Interviewer: What is the target, and where does the binder sit?

Designer: It is the alpha subunit of a fungal prefoldin, a chaperone for newly made proteins. The binder, a nanobody, lies against helices near the two ends of the target's chain. Computation alone supplies the structures and decides whether a mutation strengthens, weakens or maintains binding; nothing is measured.

Interviewer: The target sequence is: MSEPLFINPQIRKYESFVNDRLRKDLEKVLEERDKLYEQIAQLLQLRNQIHVIQKQSQGEMKTMMDVGCDFFMKARIPDTSKIILNVGSNIFVEMPLDDAIKFLEKKEKTLEGQTEKWTNRASEIRAHIKLVLKAISELLQLSE

The starting nanobody, numbered sequentially, is: EVQLVESGGGLVQAGGSLRLSCVASGITSSSYPIAWYRQPPGNERDWVATILVSITIYADSVKGRFTVSRDNAKNTLYLQMNSLEPEDTATYYCWDIIGDIWGQGTLVTVSS

Structure prediction before any mutation:
Amino acid sequence: MSEPLFINPQIRKYESFVNDRLRKDLEKVLEERDKLYEQIAQLLQLRNQIHVIQKQSQGEMKTMMDVGCDFFMKARIPDTSKIILNVGSNIFVEMPLDDAIKFLEKKEKTLEGQTEKWTNRASEIRAHIKLVLKAISELLQLSE
Amino acid sequence: EVQLVESGGGLVQAGGSLRLSCVASGITSSSYPIAWYRQPPGNERDWVATILVSITIYADSVKGRFTVSRDNAKNTLYLQMNSLEPEDTATYYCWDIIGDIWGQGTLVTVSS
């Protein structure tokens, strides 16, 4: 039979603060950062597709268009020198492929800056958790 | 219910010393974790030092110059600042780590 351990009320308070507030705050911060990583991945995919279009050099493209319900149609794109991008707030702008690449690179750098801010917030919360865990460890030693 | 009040800030010449106080009310334990932070004008808050239960930890930028101590009879935390430099100019705050409560701050200005 194990005996019940005396639990210092301060230790319980500190553990609750870590588990019920700090760890939950950390989860929220990491979720927001993950949303940005997904956006960056989408931008990289689009930039790669634009590079593929540029390599074709013929100015037109043939592809299969999904028209729903697993039905496809052959499509001809007679001019691949320009592309239409959503530049924010559902505003769509037609631009040359080189300009689209520059826009996507700028947007990617902006999103990377935002991920850095979320990473710094996560690091602050992790440091806070470590401080409280150290305080709990010291309280356990004093309660001998 | 925990309240933190900093004091002791002021104008001091480079190379000088200053002692800040953080009076804590509503704290029932003599081992309550408290930290010192500072916010230079126009910049983000920087960590300065922490006193946990028995351990004191300092930022590299202040090691050897700053010392934290505690007077449990007065519920007061002290920050002794020696060899002050102009970059130490900031509003200094104490922070209740567990309650996540900040004091109002005390301004320290170090002139060259």

Each mutant is made from, and compared with, the best design so far, the template. What about V53N+I97S?

Designer: In the nanobody's CDR2 loop, Val53 rests on the target's Ala135, Glu138 and Leu139, and its backbone hydrogen-bonds to Glu138. In CDR3, Ile97 touches the target's Leu131 and makes a backbone hydrogen bond to His128. The mutant is predicted to bind more weakly, with no reliable placement. Both replacements are polar, so lost hydrophobic contact is a plausible cause.

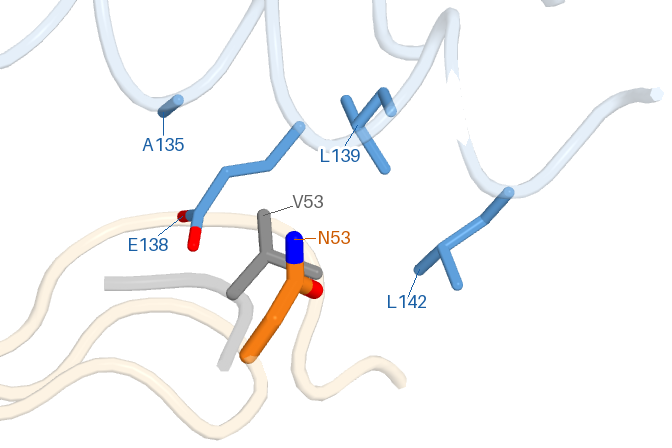
V53N, overlaid on the template's pose near Ala135, Glu138 and Leu139, with the old side chain gray, the new one orange and target residues blue. Throughout, dashed lines are the polar contacts of just the one model drawn; some don't hold up in repeat predictions, and the text doesn't count them.

Interviewer: And I97T+D100W?

Designer: Besides Ile97, this replaces CDR3's Asp100, which forms a salt bridge with the target's Arg21. Weaker binding is predicted, and the pose is uncertain. Tryptophan cannot supply that negative charge, and threonine offers Leu131 less nonpolar surface; either could matter.

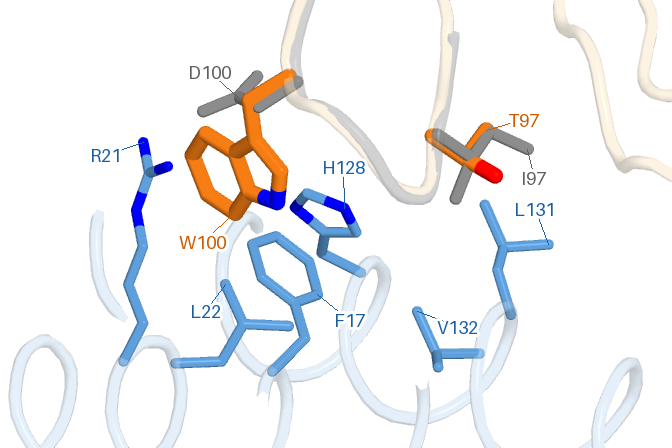
I97T+D100W, overlaid on the template's pose near Arg21, His128 and Leu131.

Interviewer: What happens with L52I+I57L?

Designer: Both are in CDR2, where Leu52 leans on the target's Lys134 and Ile57 has no consistent partner. This pair is expected to bind more weakly, without a dependable pose. Only side-chain branching changes, and the contacts don't explain the loss.

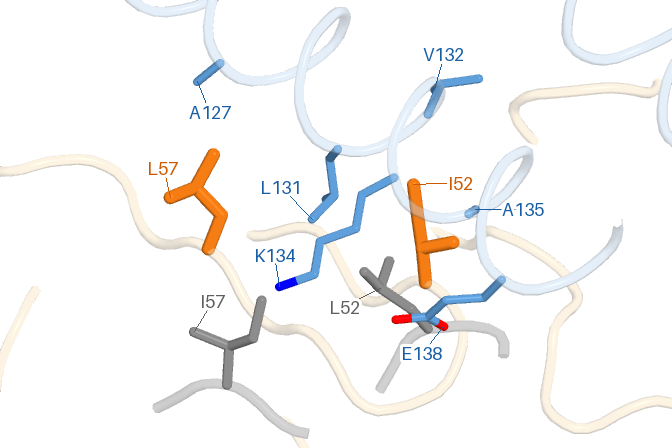
L52I+I57L, with target residues including Ala127, Leu131 and Lys134.

Interviewer: How about L52P+V53L?

Designer: These neighbors cover the target's Lys134 and its Ala135, Glu138 and Leu139 patch, respectively. The prediction is weaker binding, with no clear docking position. Proline may distort the loop, but its effect can't be separated from leucine's.

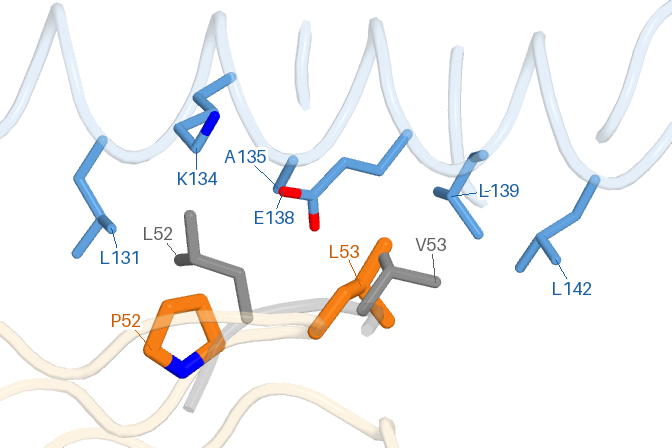
L52P+V53L, near Lys134, Ala135, Glu138 and Leu139.

Interviewer: What does P33V+I97L do?

Designer: Pro33, in CDR1, lies against the target's Tyr14, while Ile97 meets Leu131 and His128. The mutant is modelled as binding more weakly, and its placement is unresolved. Both positions stay hydrophobic, which suggests shape matters too.

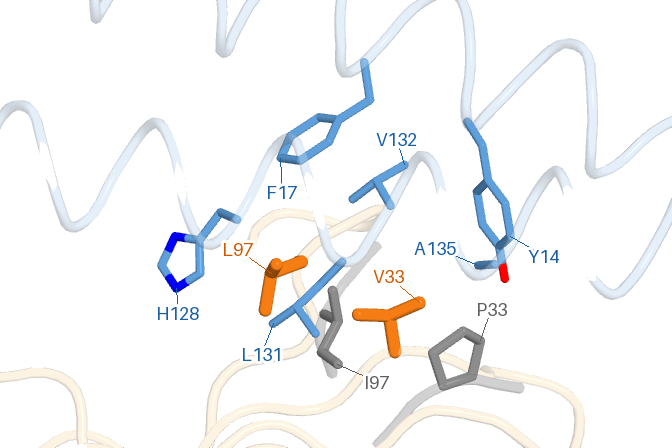
P33V+I97L, near Tyr14, His128 and Leu131.

Interviewer: And V53T+D100Y?

Designer: Val53 covers the patch around the target's Leu139, and Asp100 pairs with Arg21. Binding is predicted to weaken, with no trustworthy pose. A hydroxyl on that patch or the missing charge could be responsible.

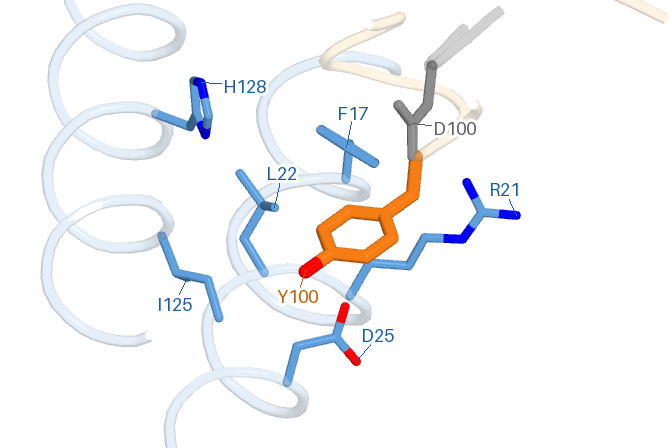
D100Y, with target residues including Phe17, Arg21 and Asp25.

Interviewer: What about T50M+L52D?

Designer: CDR2's Thr50 just grazes the target's Leu131, and Leu52 contacts Lys134. This mutant should bind more weakly, the prediction says, and it has no settled position. Aspartate might pair with Lys134, but could also be repelled by Glu138.

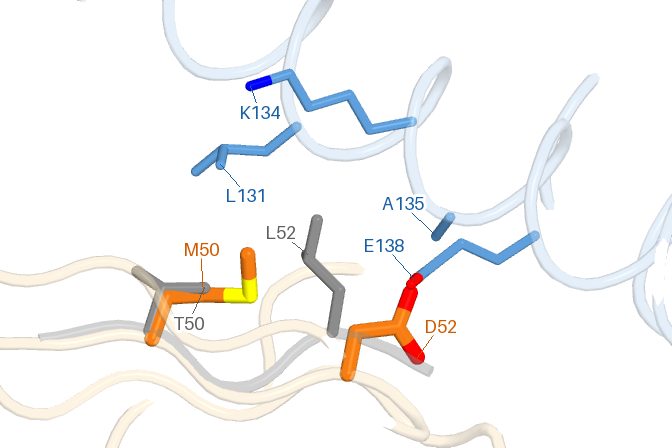
T50M+L52D, overlaid on the template's pose near Leu131, Lys134 and Glu138.

Interviewer: And T50V+L52F at the same positions?

Designer: Again the residues by the target's Leu131 and Lys134 are replaced. Predicted binding is weaker, with the pose in doubt, so the starting nanobody remains the template. Valine lacks threonine's hydroxyl and phenylalanine adds bulk, but no contacts show which matters.

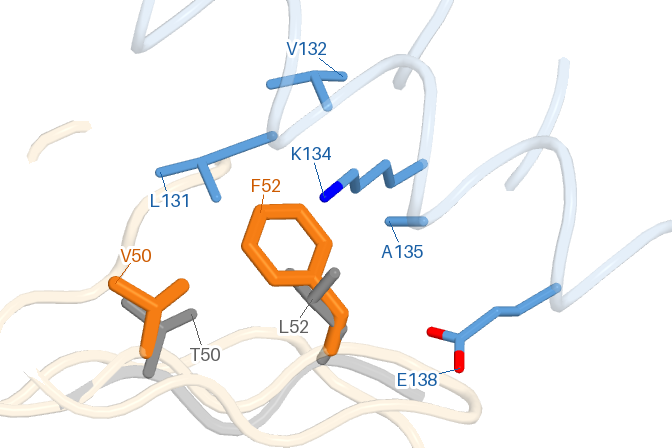
T50V+L52F, overlaid on the template's pose near Leu131 and Lys134.

Interviewer: How does L52H+I97M fare?

Designer: It changes Leu52, beside the target's Lys134, and Ile97, beside Leu131 and His128. It is predicted to bind far more tightly and becomes the template.

The nanobody shifts. His52 hydrogen-bonds to the target's Tyr14 and nestles against Tyr14, Leu131 and Ala135, while Met97 lies on Phe17 and His128. Each now spans both helices, which probably explains the gain, though neither is tested alone. The nanobody's Ser31, Tyr32 and Tyr37 gain hydrogen bonds to Tyr14, Lys13 and Glu124, respectively. Ser29 loses its bond to Gln10, and Pro33 and Val53 loosen from Tyr14 and Ala135.

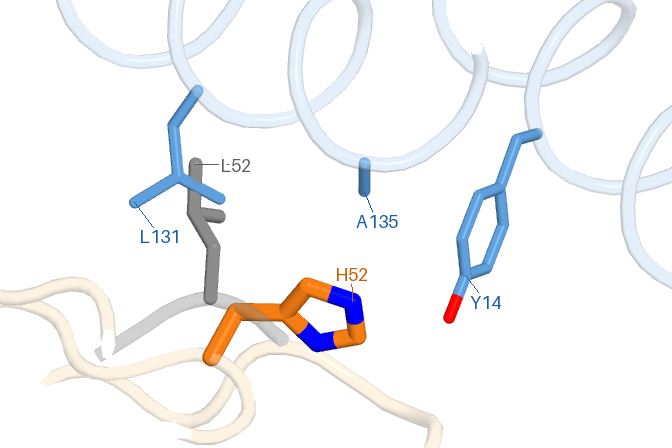
L52H, with the old binder overlaid on the new pose, near Tyr14, Leu131 and Ala135.

Interviewer: What does V53L do on this template?

Designer: In this pose Val53 has no steady hold on the target. The mutant is predicted to bind more tightly and is carried forward. Leu53 reaches the target's Ala135, presumably because it is longer. The nanobody's Ile98 gains a backbone hydrogen bond to Arg21, while Ser31 loses one to Tyr14. The same mutation fared poorly alongside L52P, so context appears to count.

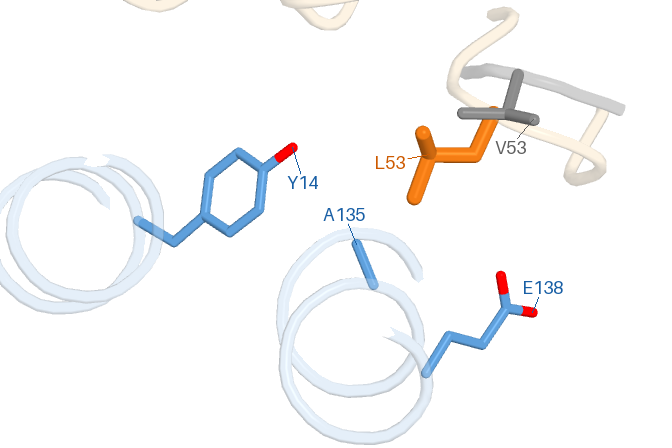
V53L, near Tyr14, Ala135 and Glu138.

Interviewer: And I55V+I98D?

Designer: CDR2's Ile55 covers the target's Leu131, Lys134 and Ala135. CDR3's Ile98 sits on Tyr14 and Phe17, with that backbone bond to Arg21. Much weaker binding is predicted, so the template stays. Val55 no longer reaches Ala135, and Asp98 gives up the aromatic contacts and the Arg21 bond for a salt bridge with Lys13. An ion pair apparently cannot repay the combined losses.

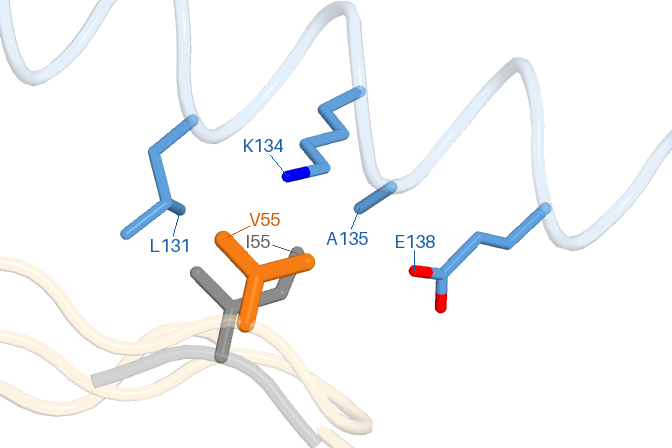
I55V, near Leu131, Lys134, Ala135 and Glu138.

Interviewer: What about Y32D+I34M?

Designer: In CDR1, Tyr32 hydrogen-bonds to the target's Lys13, and Ile34 makes no lasting contact. Predicted binding is tighter, making this the new template. Asp32 forms a salt bridge with Lys13 and a hydrogen bond to Tyr14. Ser31 now bonds to Gln10 through its side chain instead of its backbone, and also to Tyr14, while His52 loses its Tyr14 hydrogen bond. Charge pairing is the likely benefit, though Met34, still off the interface, could contribute indirectly.

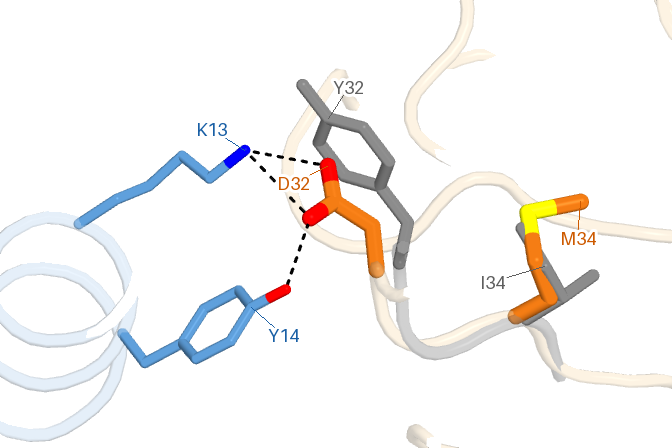
Y32D+I34M, near Lys13 and Tyr14.

Interviewer: How about S31N+H52F?

Designer: Ser31 hydrogen-bonds to the target's Gln10 and Tyr14, and His52 fits among Tyr14, Leu131, Val132 and Ala135. Predicted binding is essentially unchanged, and the template is kept. Phe52 touches the same residues, while Asn31 only brushes Tyr14. Either ring seems to suit this pose, although phenylalanine fared poorly with T50V on the starting nanobody. Ser31's bonds may be dispensable, or the two effects may cancel.

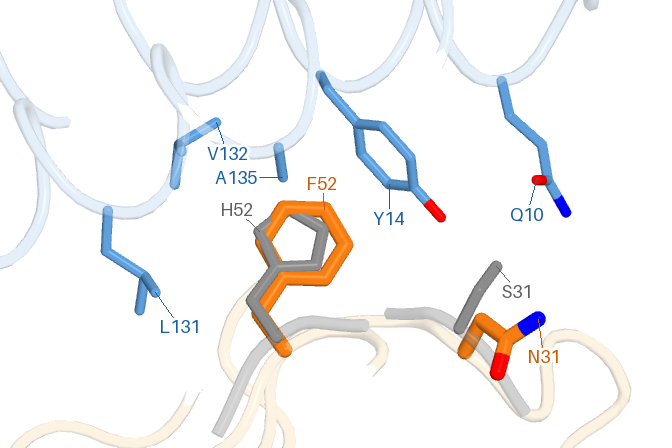
S31N+H52F, near Gln10, Tyr14, Leu131, Val132 and Ala135.

Interviewer: And D32Y+M97I?

Designer: Asp32 engages the target's Lys13 and Tyr14. Met97 rests on Phe17 and His128, its backbone bonded to Arg21. Restoring both starting residues is predicted to weaken binding greatly, leaving no credible pose. Tyr32 was tolerated in earlier templates, so suspicion falls on the branched isoleucine, which may fit worse than flexible methionine.

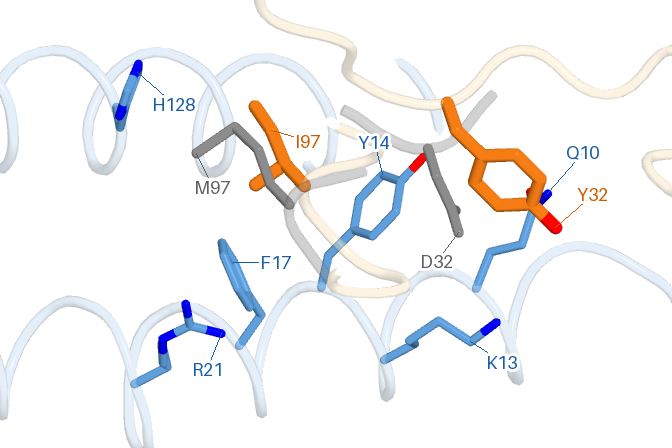
D32Y+M97I, near Lys13, Tyr14, Phe17, Arg21 and His128.

Interviewer: What happens with P33T+H52R?

Designer: Pro33 lightly touches the target's Tyr14 and Phe17, and His52 occupies the spot between Tyr14, Leu131, Val132 and Ala135. The mutant is predicted to bind far more weakly and can't be placed with confidence. A long, charged arginine probably suits those nonpolar surroundings badly, and losing proline may also loosen CDR1.

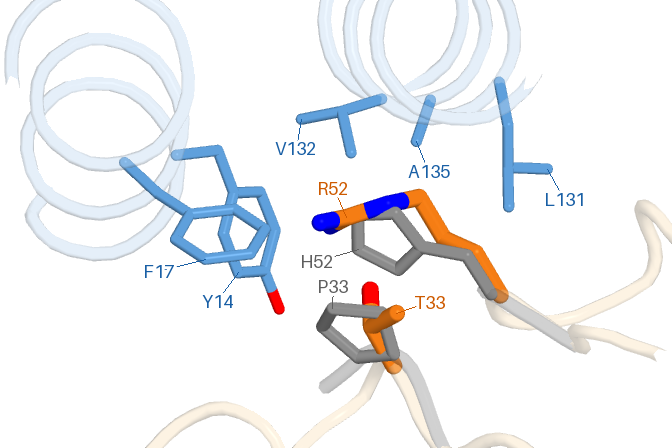
P33T+H52R, overlaid on the template's pose near Tyr14, Phe17, Leu131, Val132 and Ala135.

Interviewer: Which design is best overall?

Designer: The one carrying Y32D+I34M+L52H+V53L+I97M. It is predicted to bind far more tightly than the start, with a confidently modelled interface. Its sequence is: EVQLVESGGGLVQAGGSLRLSCVASGITSSSDPMAWYRQPPGNERDWVATIHLSITIYADSVKGRFTVSRDNAKNTLYLQMNSLEPEDTATYYCWDMIGDIWGQGTLVTVSS

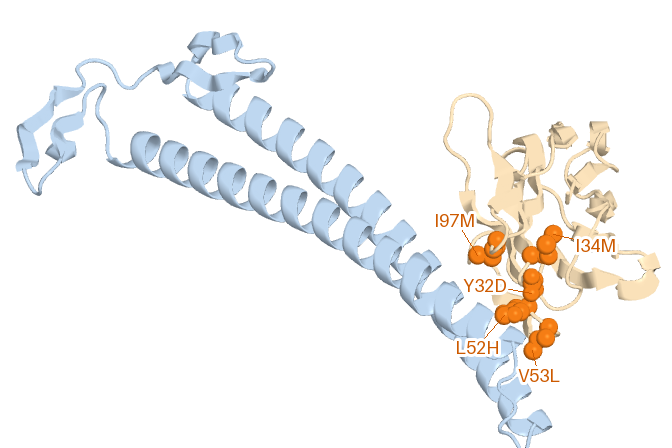
The final complex, with the target pale blue, the binder pale orange and side chains that differ from the start as orange spheres.

Interviewer: So what does this target want from a binder?

Designer: The predictions favor a largely hydrophobic surface bridging both helices. On the nanobody, that means a ring at 52 between the target's Tyr14 and Leu131, methionine at 97 against Phe17 and His128, and leucine at 53 on Ala135 and Leu139. Isoleucines at 55 and 57 cover Leu131, and another at 98 covers Tyr14 and Phe17.

Polar contacts complete the modelled interface: the nanobody's Asp32 pairs with Lys13, Tyr37 bonds to Glu124, Trp47 and Thr50 bond to His128, and the CDR3 backbone bonds to Arg21.

The predictions disfavor charged residues at 52 or 98, shortening 55, and replacing Met97 with isoleucine. Each of those warnings comes from paired mutations, so the blame may be shared.